# An antibody interface with a RelE/ParE family toxin

The target is a type II toxin-antitoxin system RelE/ParE family toxin from Lachnospiraceae.

Target sequence: MLNVDFYHKSNGECSVREYLDSLTPKLRTKMLRSIMLLEEFGTGLRMPYSGAIGDGIFELRSIVGNDITRVLYFFVEGNTAILTNGFTKKTQKTPAGKIKKANLYRTDYYMKNNSKE

Starting antibody Fv, each chain numbered sequentially: VH: EVKLQESGAELVKPGASVKLSCKASGYTFTRRNMDWVKQRPGQGLEWIGNIDEENGEANYNEKFKNKATLTVDTSSSTAYMQLSSLTSDDSAVYYCARKPSLLDEYFFGATRFWGQGTSVTVSS VL: DIVMTQSQKFMSTSVGDRVSITCKASQNVSISLSWYQQKPGKSPKPLIYWMVFKQTGVPDRFTGSRSGTDFTLTISNVQSEDLADYFCEQKRSSRATFGAGTKLELK

The two are predicted to dock like this:
């Protein structure tokens, strides 16, 4: 089993929580299920639920009708995945701006956690 | 809508036995474990054990394995807990509760659903 | 078994205060941490699931947070109806375990 956690900004805000709270109950529930699958199967989780999108960033997916909800994540030591940000699009392609945000959050995560270790 | 309806309050004498019931509705009874939890007045929650709603296999907290017996009647969607050799330490509220699972169709990661509790009072 | 420890059994507060209730897990429980509110004679009421998500109908003054294996339920602007027992639960393992609870009392 994989450990899962959410990235939090220094002010305590959690981009993934805010994203999931903005969803309809049905979309939210399906993405929560995808997060549970990530926890259960870890690196064994495959398409259509998860895929690598480059530079160590991965995409977790959930589909309801024509809507594709997505949460980006990366792996850290301790058998753990950190969920960074989420978005909804009808296309399969991940927007470059969302990948950039995930990378900014990853950099911030390492800066904060390296200074504490 | 998930509901867990527990049996009524019990006033019993030391040394007796009591059988508590928990009737489930609003989900497929055979897809989840049913948990039982003890709460003494002014105290926290103690996990007693759980039982597989489909096959009746039970797992017990070691503290309760000689006190509690868990059973199910799948046809009536009802879980039971028998408490034996009652003492004043057994006076408590007893809850049944269900844990969400990966097999639930909605509300993954939701918190546990709880019955209303059954008060058991052991007095001489 | 995963032990959930709530080191403070009682906390005294006043209406309008900000309080933090803590729960420590003996090992990593991933995201599988819930908070409950319980009033006398009532069953536990769900407040927070997965550390940070509010159950429907829970006021915004309740928030959950995590630091490693340390979990915190924060109540800002405490109201008289918030005076209750609060406990955590881990569901990471098939055998769920509970914190012993923290009773929030009015000064």
């Amino acid at each position: 089993m994989l450990n899962v956690d959410f990235y939090h900004k220094s002010n305590g805000e959690c981009s993934v929580r805010e994203y999931l709270d903005s969803l309809t109950p049905k979309l939210r529930t399906k993405m929560l299920r995808s997060i549970m699958l990530l926890e259960e199967f870890g690196t064994g989780l495959r398409m259509p639920y998860s895929g690598a999108i480059g530079d160590g960033i991965f995409e977790l997916r959930s589909i309801v009708g024509n809507d594709i909800t997505r949460v980006l994540y990366f792996f850290v030591e301790g058998n753990t995945a950190i969920l960074t940000n989420g978005f909804t699009k009808k296309t399969q392609k991940t927007p470059a701006g969302k990948i950039k945000k995930a990378n900014l959050y990853r950099t911030d995560y390492y800066m904060k956690n390296n200074s504490k270790e | 809508e998930v509901k867990l309806q527990e049996s009524g309050a019990e006033l019993v004498k030391p040394g007796a036995s009591v059988k508590l019931s928990c009737k489930a509705s609003g989900y497929t009874f055979t897809r989840r474990n049913m948990d039982w939890v003890k709460q003494r007045p002014g105290q926290g929650l103690e996990w007693i054990g759980n039982i597989d709603e489909e096959n009746g296999e039970a797992n017990y907290n070691e503290k309760f394995k000689n006190k509690a017996t868990l059973t199910v009647d799948t046809s009536s969607s009802t879980a039971y807990m028998q408490l034996s050799s009652l003492t004043s330490d057994d006076s408590a509220v007893y809850y049944c509760a269900r844990k969400p699972s990966l097999l639930d169709e909605y509300f993954f990661g939701a918190t546990r659903f709880w019955g209303q509790g059954t008060s058991v009072t052991v007095s001489s | 078994d995963i032990v959930m420890t709530q080191s403070q059994k009682f906390m005294s507060t006043s209406v309008g205060d900000r309080v933090s209730i803590t729960c420590k897990a003996s090992q990593n429980v991933s995201i599988s941490l819930s908070w409950y509110q319980q009033k006398p004679g009532k069953s536990p009421k769900p407040l927070i699931y997965w550390m940070v998500f509010k159950q429907t109908g829970v006021p915004d003054r309740f928030t959950g947070s995590r630091s490693g294996t340390d979990f915190t339920l924060t109540i800002s602007n405490v109201q008289s109806e918030d005076l209750a027992d609060y406990f955590c639960e881990q569901k990471r393992s098939s055998r769920a375990t509970f914190g012993a609870g923290t009773k929030l009392e009015l000064k």

Every structure and binding effect described here comes from computation, and none from measurement.

## The light chain around the target's Phe6

The first step mutates light tyrosine 49 to arginine and light valine 52 to isoleucine, and predicted affinity falls sharply. In the starting design, Tyr49 rests against the target's Leu32, and Val52 against its Phe6 and Arg17. The variant cannot be placed reliably, so any explanation is tentative, but a charge beside an exposed leucine may be costly. The starting design remains the incumbent, the best so far.

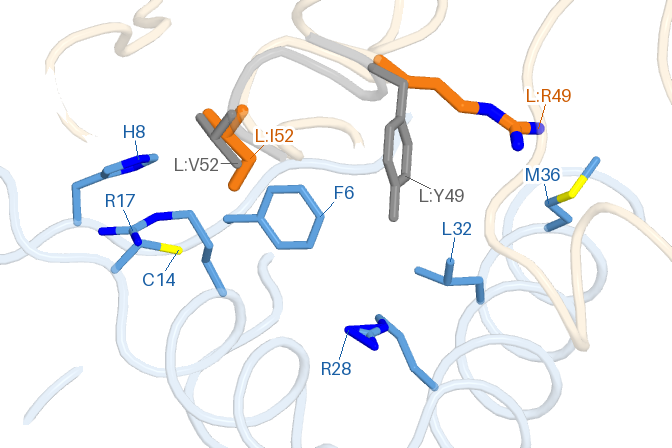
Light Arg49 and Ile52, laid onto the earlier pose near the target's Phe6, Arg17 and Leu32, with old side chains gray, new ones orange and target residues blue. Here and below, any dashes link polar atoms that lie close in one sampled model; the description keeps to bonds found in a majority of the models.

With light isoleucine 31 to leucine and light valine 52 to tyrosine, the antibody is predicted to bind more tightly. Leu31 keeps the contacts with the target's Val4 and Phe6 and adds Glu39, including a backbone hydrogen bond. Tyr52 lies against the target's Asp5, Phe6 and His8, hydrogen-bonding to Asp5 and, through backbone, to Arg17. A ring with a polar tip plausibly suits this mixed surface, although either mutation could supply the gain. Both are carried forward.

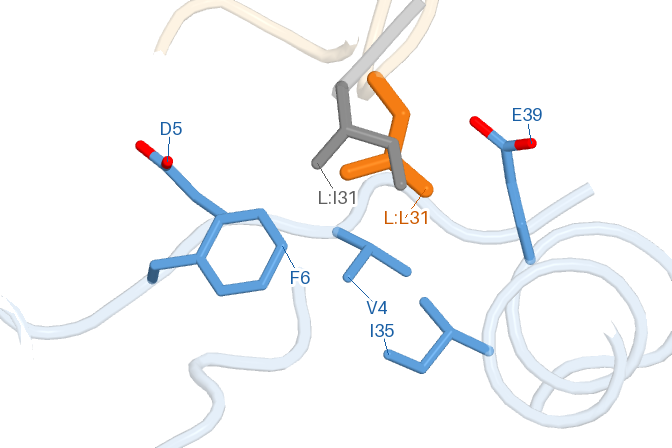
Light isoleucine 31 to leucine, with the target's Val4, Phe6 and Glu39.

Computed binding goes up when heavy leucine 102 to glutamate is paired with light phenylalanine 53 to leucine. Heavy Leu102 lay against the target's Arg33 and Met36, whereas glutamate forms a salt bridge with Arg33. Light Leu53 gives up the target's Phe6, keeps Arg17 and Leu20, and reaches Leu32. Charge pairing and a better hydrophobic fit may both help, despite a few contacts lost elsewhere. This variant becomes the incumbent.

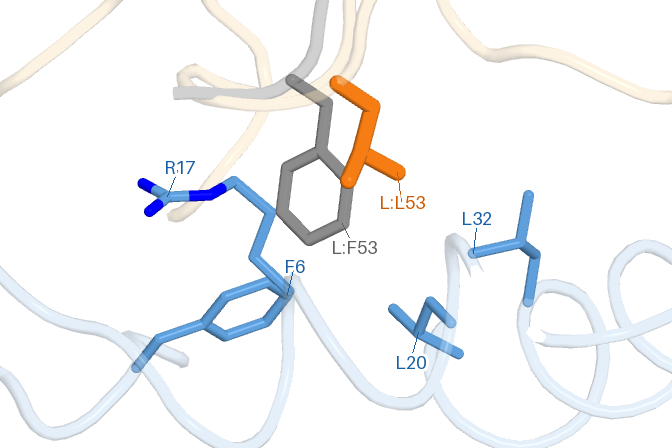
Light phenylalanine 53 to leucine, among the target's Phe6, Arg17, Leu20 and Leu32.

## Heavy CDR3 and the light-chain loops

The next step, heavy phenylalanine 108 to leucine with light serine 30 to arginine, is expected to reduce affinity. Heavy Phe108 touched the target's Leu32, but leucine finds no lasting partner. Light Ser30 hydrogen-bonded to the target's Glu39 and Val4 backbone; arginine still touches Glu39 but bonds to Asn3 and the Leu2 backbone instead. That apparently does not repay what is lost, and the incumbent stands.

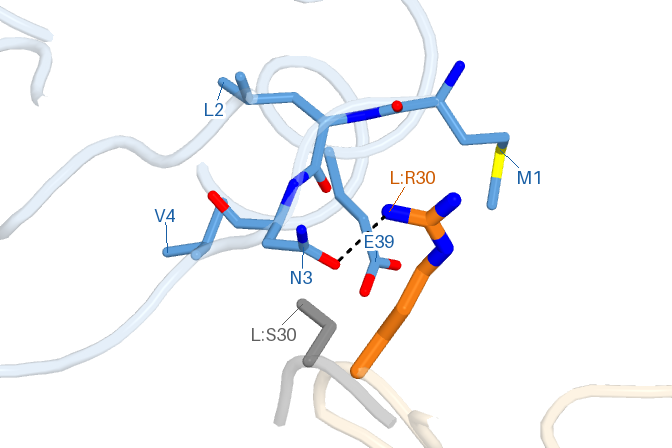
Light serine 30 to arginine, beside the target's Leu2, Asn3, Val4 and Glu39.

Heavy glutamate 102 to proline, together with light valine 29 to glycine, leaves the antibody much less likely to bind, by the model. The pose shifts: heavy Pro102 meets the target's Glu40 and Phe41, and the bridge to Arg33 is gone. Light position 29, previously outside the interface, makes a backbone hydrogen bond to the target's Arg17, while light Ser30 and Tyr52 lose their bonds to Glu39 and Asp5. Proline restricts a backbone and glycine loosens one, so either could distort its loop. Neither is kept.

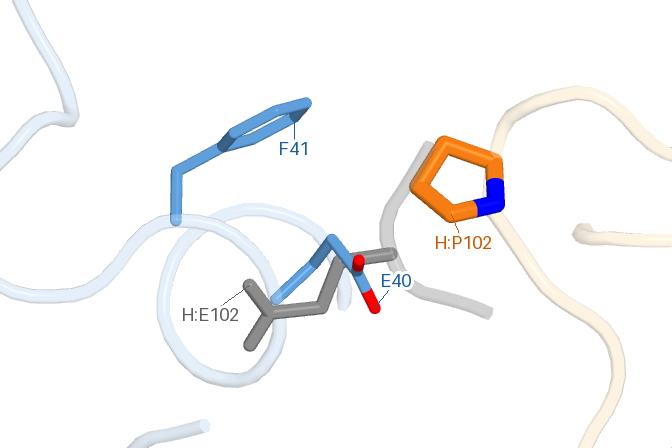
Heavy glutamate 102 to proline near the target's Glu40 and Phe41, with the old binder laid onto the new pose.

Predicted affinity is essentially unchanged by heavy glutamate 102 to tyrosine and light tryptophan 50 to phenylalanine. Heavy Tyr102 replaces the salt bridge with a backbone hydrogen bond to the target's Arg33 and contacts with Met36 and Leu37. Light Phe50 covers the target's Leu32, Ile35 and Met36, as tryptophan did. Both positions seem to allow alternatives, unless opposing effects cancel. The incumbent stays.

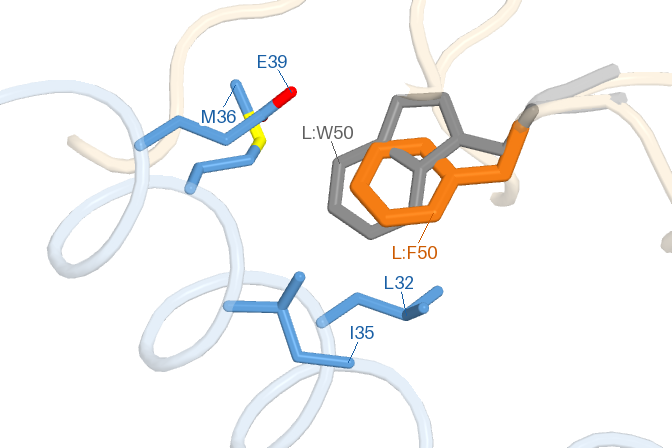
Light tryptophan 50 to phenylalanine, against the target's Leu32, Ile35 and Met36.

After light serine 30 to aspartate and light leucine 31 to lysine, computed binding goes down steeply. The model finds no dependable arrangement for the complex. Judging from the incumbent, aspartate would face the target's similarly charged Glu39, and lysine would bring a charge to the hydrophobic Val4 and Phe6. Both mutations are dropped.

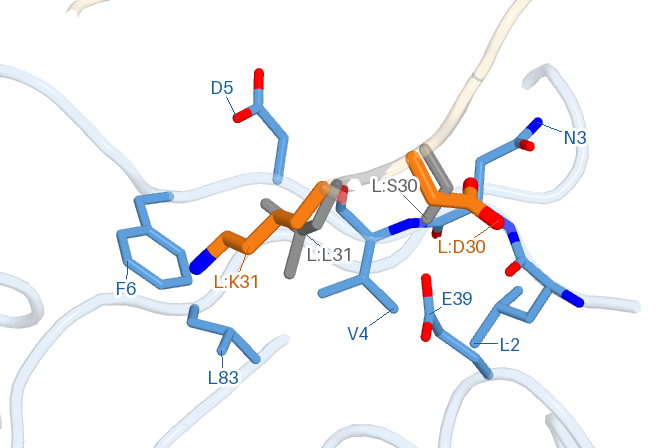
Light Asp30 and Lys31, laid onto the earlier pose near the target's Val4, Phe6 and Glu39.

A variant carrying heavy phenylalanine 107 to methionine and light arginine 92 to valine is predicted to bind more weakly. Either residue at heavy 107 only grazes the target's Thr29. Light Arg92 hydrogen-bonded to the target's Asn3 and Leu2 backbone, whereas valine merely touches Met1. Heavy Glu102 also loses its salt bridge. The missing polar contacts are a likely cause, and the incumbent is retained.

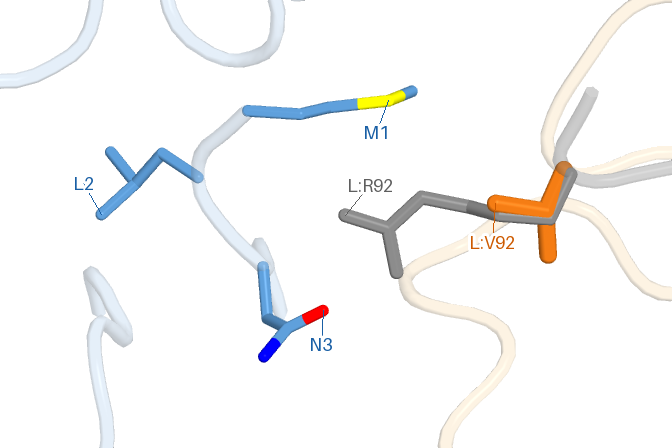
Light arginine 92 to valine, beside the target's Met1, Leu2 and Asn3.

Combining heavy tyrosine 106 to lysine with light leucine 53 to phenylalanine is expected to reduce affinity greatly. Heavy Tyr106 leaned on the target's Pro25, a contact that lysine does not sustain. Light Phe53 returns to the target's Phe6 and leaves Leu32. Rings commonly stack well against proline, so losing the tyrosine may matter, but the reversion could contribute too. The pair is discarded.

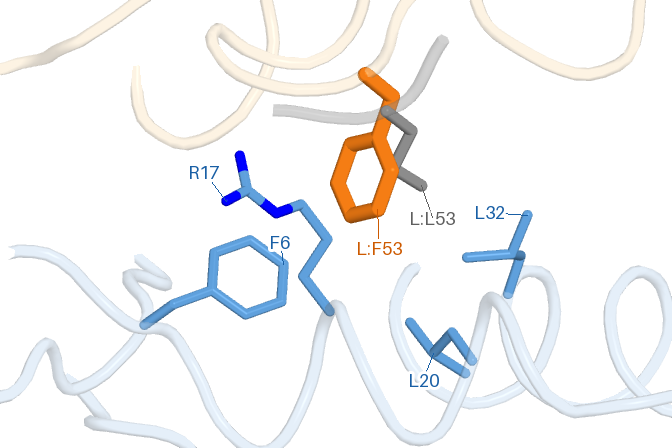
Light leucine 53 to phenylalanine, with the target's Phe6, Arg17, Leu20 and Leu32.

Heavy phenylalanine 107 to aspartate and light tyrosine 49 to lysine make the antibody far less likely to bind, by the model. Heavy 107 loses its faint contact with the target's Thr29, and light 49 leaves Leu32. The heavy Glu102 salt bridge and light Leu53's contact with the target's Leu20 also disappear. Unpartnered charges may be the trouble, as suspected for arginine at light 49. The incumbent holds.

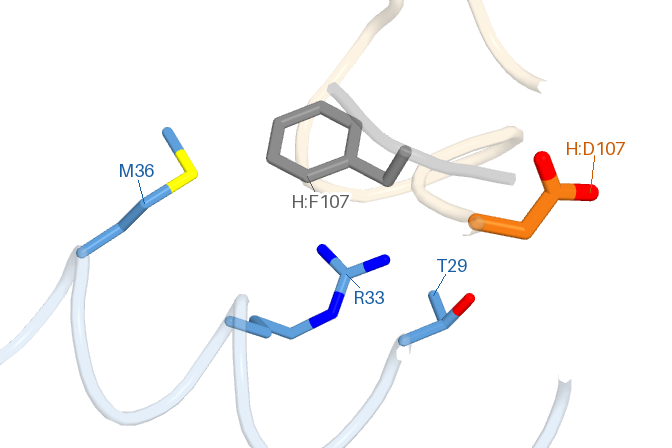
Heavy phenylalanine 107 to aspartate, near the target's Thr29, Arg33 and Met36.

## Around the target's Glu39 and Asp5

With heavy arginine 32 to tyrosine and light serine 32 to arginine, predicted affinity rises. Heavy 32 makes no persistent contact before or after. Light Ser32 only brushed the target's Glu39, but the longer, positive arginine forms a salt bridge with it. This is the most visible explanation, though the heavy mutation could act indirectly. Meanwhile, light Tyr49 trades the target's Leu32 for a hydrogen bond to Arg28, and heavy Glu102 trades its salt bridge for a backbone hydrogen bond to Arg33. Both mutations join the incumbent.

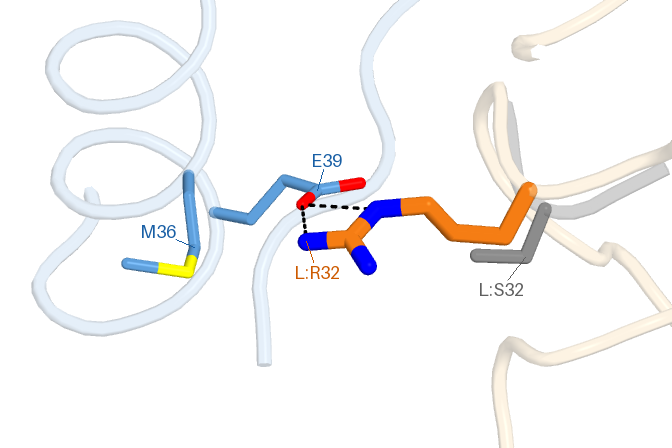
Light serine 32 to arginine, beside the target's Met36 and Glu39.

Mutating light serine 30 to histidine and light tyrosine 52 to histidine sends computed binding far down. His30 turns to the target's Met1 and Asn3, abandoning serine's hydrogen bonds to Val4 and Glu39. His52 keeps the target's Asp5 and Phe6 but no longer reaches His8 or Arg17. One ring may be too bulky and the other too short. Neither is adopted.

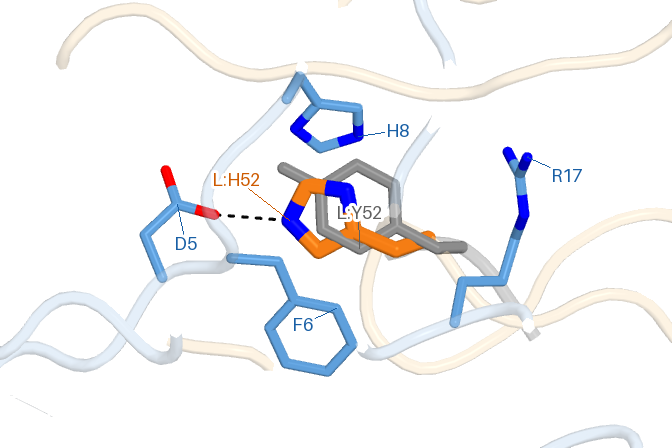
Light tyrosine 52 to histidine, with the target's Asp5, Phe6, His8 and Arg17.

The antibody is predicted to bind much more weakly with light tyrosine 52 to lysine and light leucine 53 to aspartate. It adopts another pose, in which Lys52 has no stable partner and Asp53 bridges to the target's Arg17. That bridge seems a poor exchange for tyrosine's broad contact and leucine's fit against the target's Leu20 and Leu32. The incumbent remains.

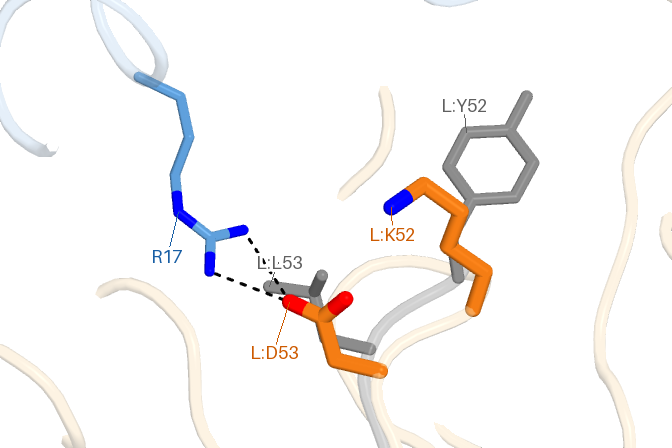
Light Lys52 and Asp53 near the target's Arg17, with the old binder laid onto the new pose.

Light serine 30 to histidine, now with light tyrosine 52 to tryptophan, brings a large fall in predicted affinity. His30 again bonds to the target's Asn3 in place of Val4 and Glu39. Trp52 covers the target's Asp5, Phe6 and His8, but loses Arg17 and the hydrogen bond to Asp5. Because this step shares His30 with an earlier one, that mutation could account for much of both losses. The variant is set aside.

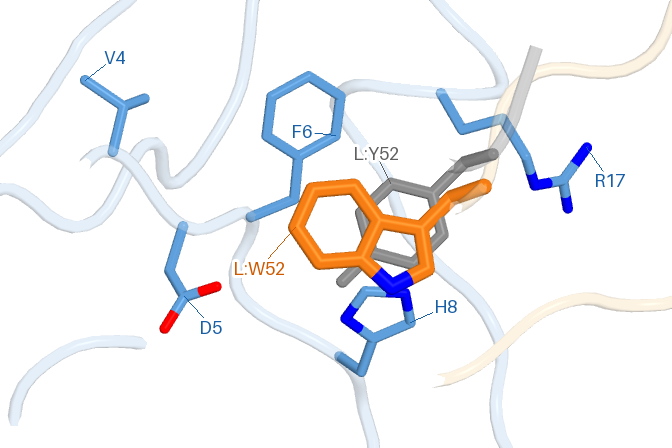
Light tyrosine 52 to tryptophan, against the target's Asp5, Phe6 and His8.

## Heavy CDR3 along the target's helix

Heavy tyrosine 106 to valine with light arginine 32 to tyrosine is expected to reduce affinity substantially. Heavy 106 moves from the target's Pro25 to Leu32, and heavy Phe108 loses the target's Thr29, Leu32 and Arg33. Light Tyr32 touches and hydrogen-bonds to the target's Glu39, but cannot pair with its charge. Either disruption could explain the loss, and the incumbent is kept.

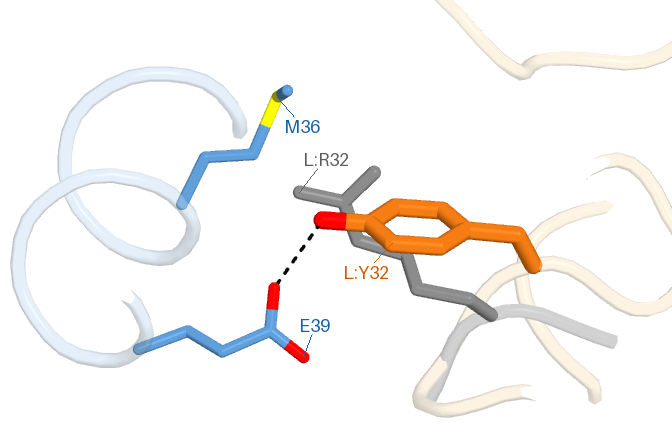
Light arginine 32 to tyrosine, near the target's Met36 and Glu39.

For heavy aspartate 104 to tyrosine and heavy tyrosine 106 to phenylalanine, computed binding drops markedly. Heavy 104 loses its marginal contact with the target's Thr29. Phe106 leaves the target's Pro25 for Thr29, Leu32, Arg33 and Met36, while heavy Glu102 and Glu105 lose backbone hydrogen bonds. The loop appears to rearrange, at a cost that the wider contact does not cover. Neither mutation is retained.

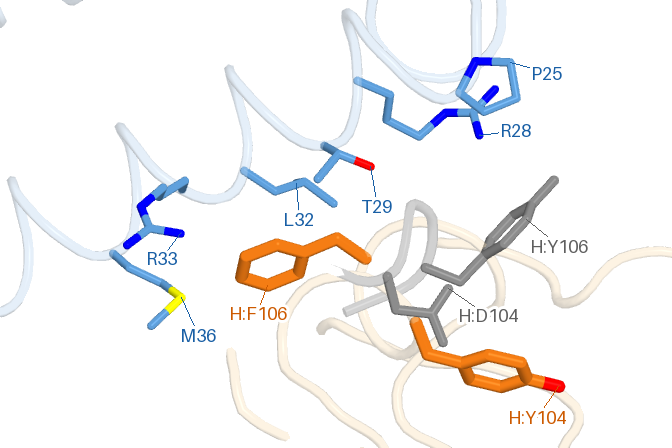
Heavy Tyr104 and Phe106, with the target's Pro25, Thr29, Leu32, Arg33 and Met36.

## The interface as a whole

The best design carries heavy Tyr32 and Glu102 with light Leu31, Arg32, Tyr52 and Leu53. It is predicted to bind far more tightly than the start, with a confidently modelled interface.

Its sequence: VH: EVKLQESGAELVKPGASVKLSCKASGYTFTRYNMDWVKQRPGQGLEWIGNIDEENGEANYNEKFKNKATLTVDTSSSTAYMQLSSLTSDDSAVYYCARKPSELDEYFFGATRFWGQGTSVTVSS VL: DIVMTQSQKFMSTSVGDRVSITCKASQNVSLRLSWYQQKPGKSPKPLIYWMYLKQTGVPDRFTGSRSGTDFTLTISNVQSEDLADYFCEQKRSSRATFGAGTKLELK

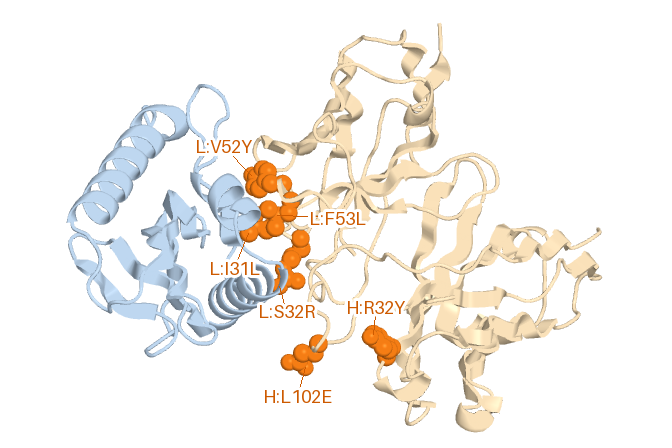
The final complex, with the target pale blue, the binder pale orange and side chains that differ from the start as orange spheres.

Since every step changes two residues, preferences at single positions are inferences. The predictions favor positive partners for the target's acids: light Arg32 and Arg92 at Glu39, and light Arg66 at Asp5. They favor a small hydrogen-bonding serine at light 30, and tyrosine at light 52 to span the target's Asp5, Phe6, His8 and Arg17.

Hydrophobic patches appear best served by light Leu31 at the target's Val4 and Phe6, light Leu53 at Leu20 and Leu32, and an aromatic at light 50 over Leu32 and Ile35. Along the target's helix, the favored residues are heavy Tyr106 at Pro25, heavy Phe108 around Leu32, and glutamate or perhaps tyrosine at heavy 102 beside Arg33.

The predictions argue against charges at light 31, 49, 52 and 53 or heavy 106 and 107, against bulk or acidity at light 30, and against proline at heavy 102 combined with glycine at light 29. New contacts seem worth little when they displace this network.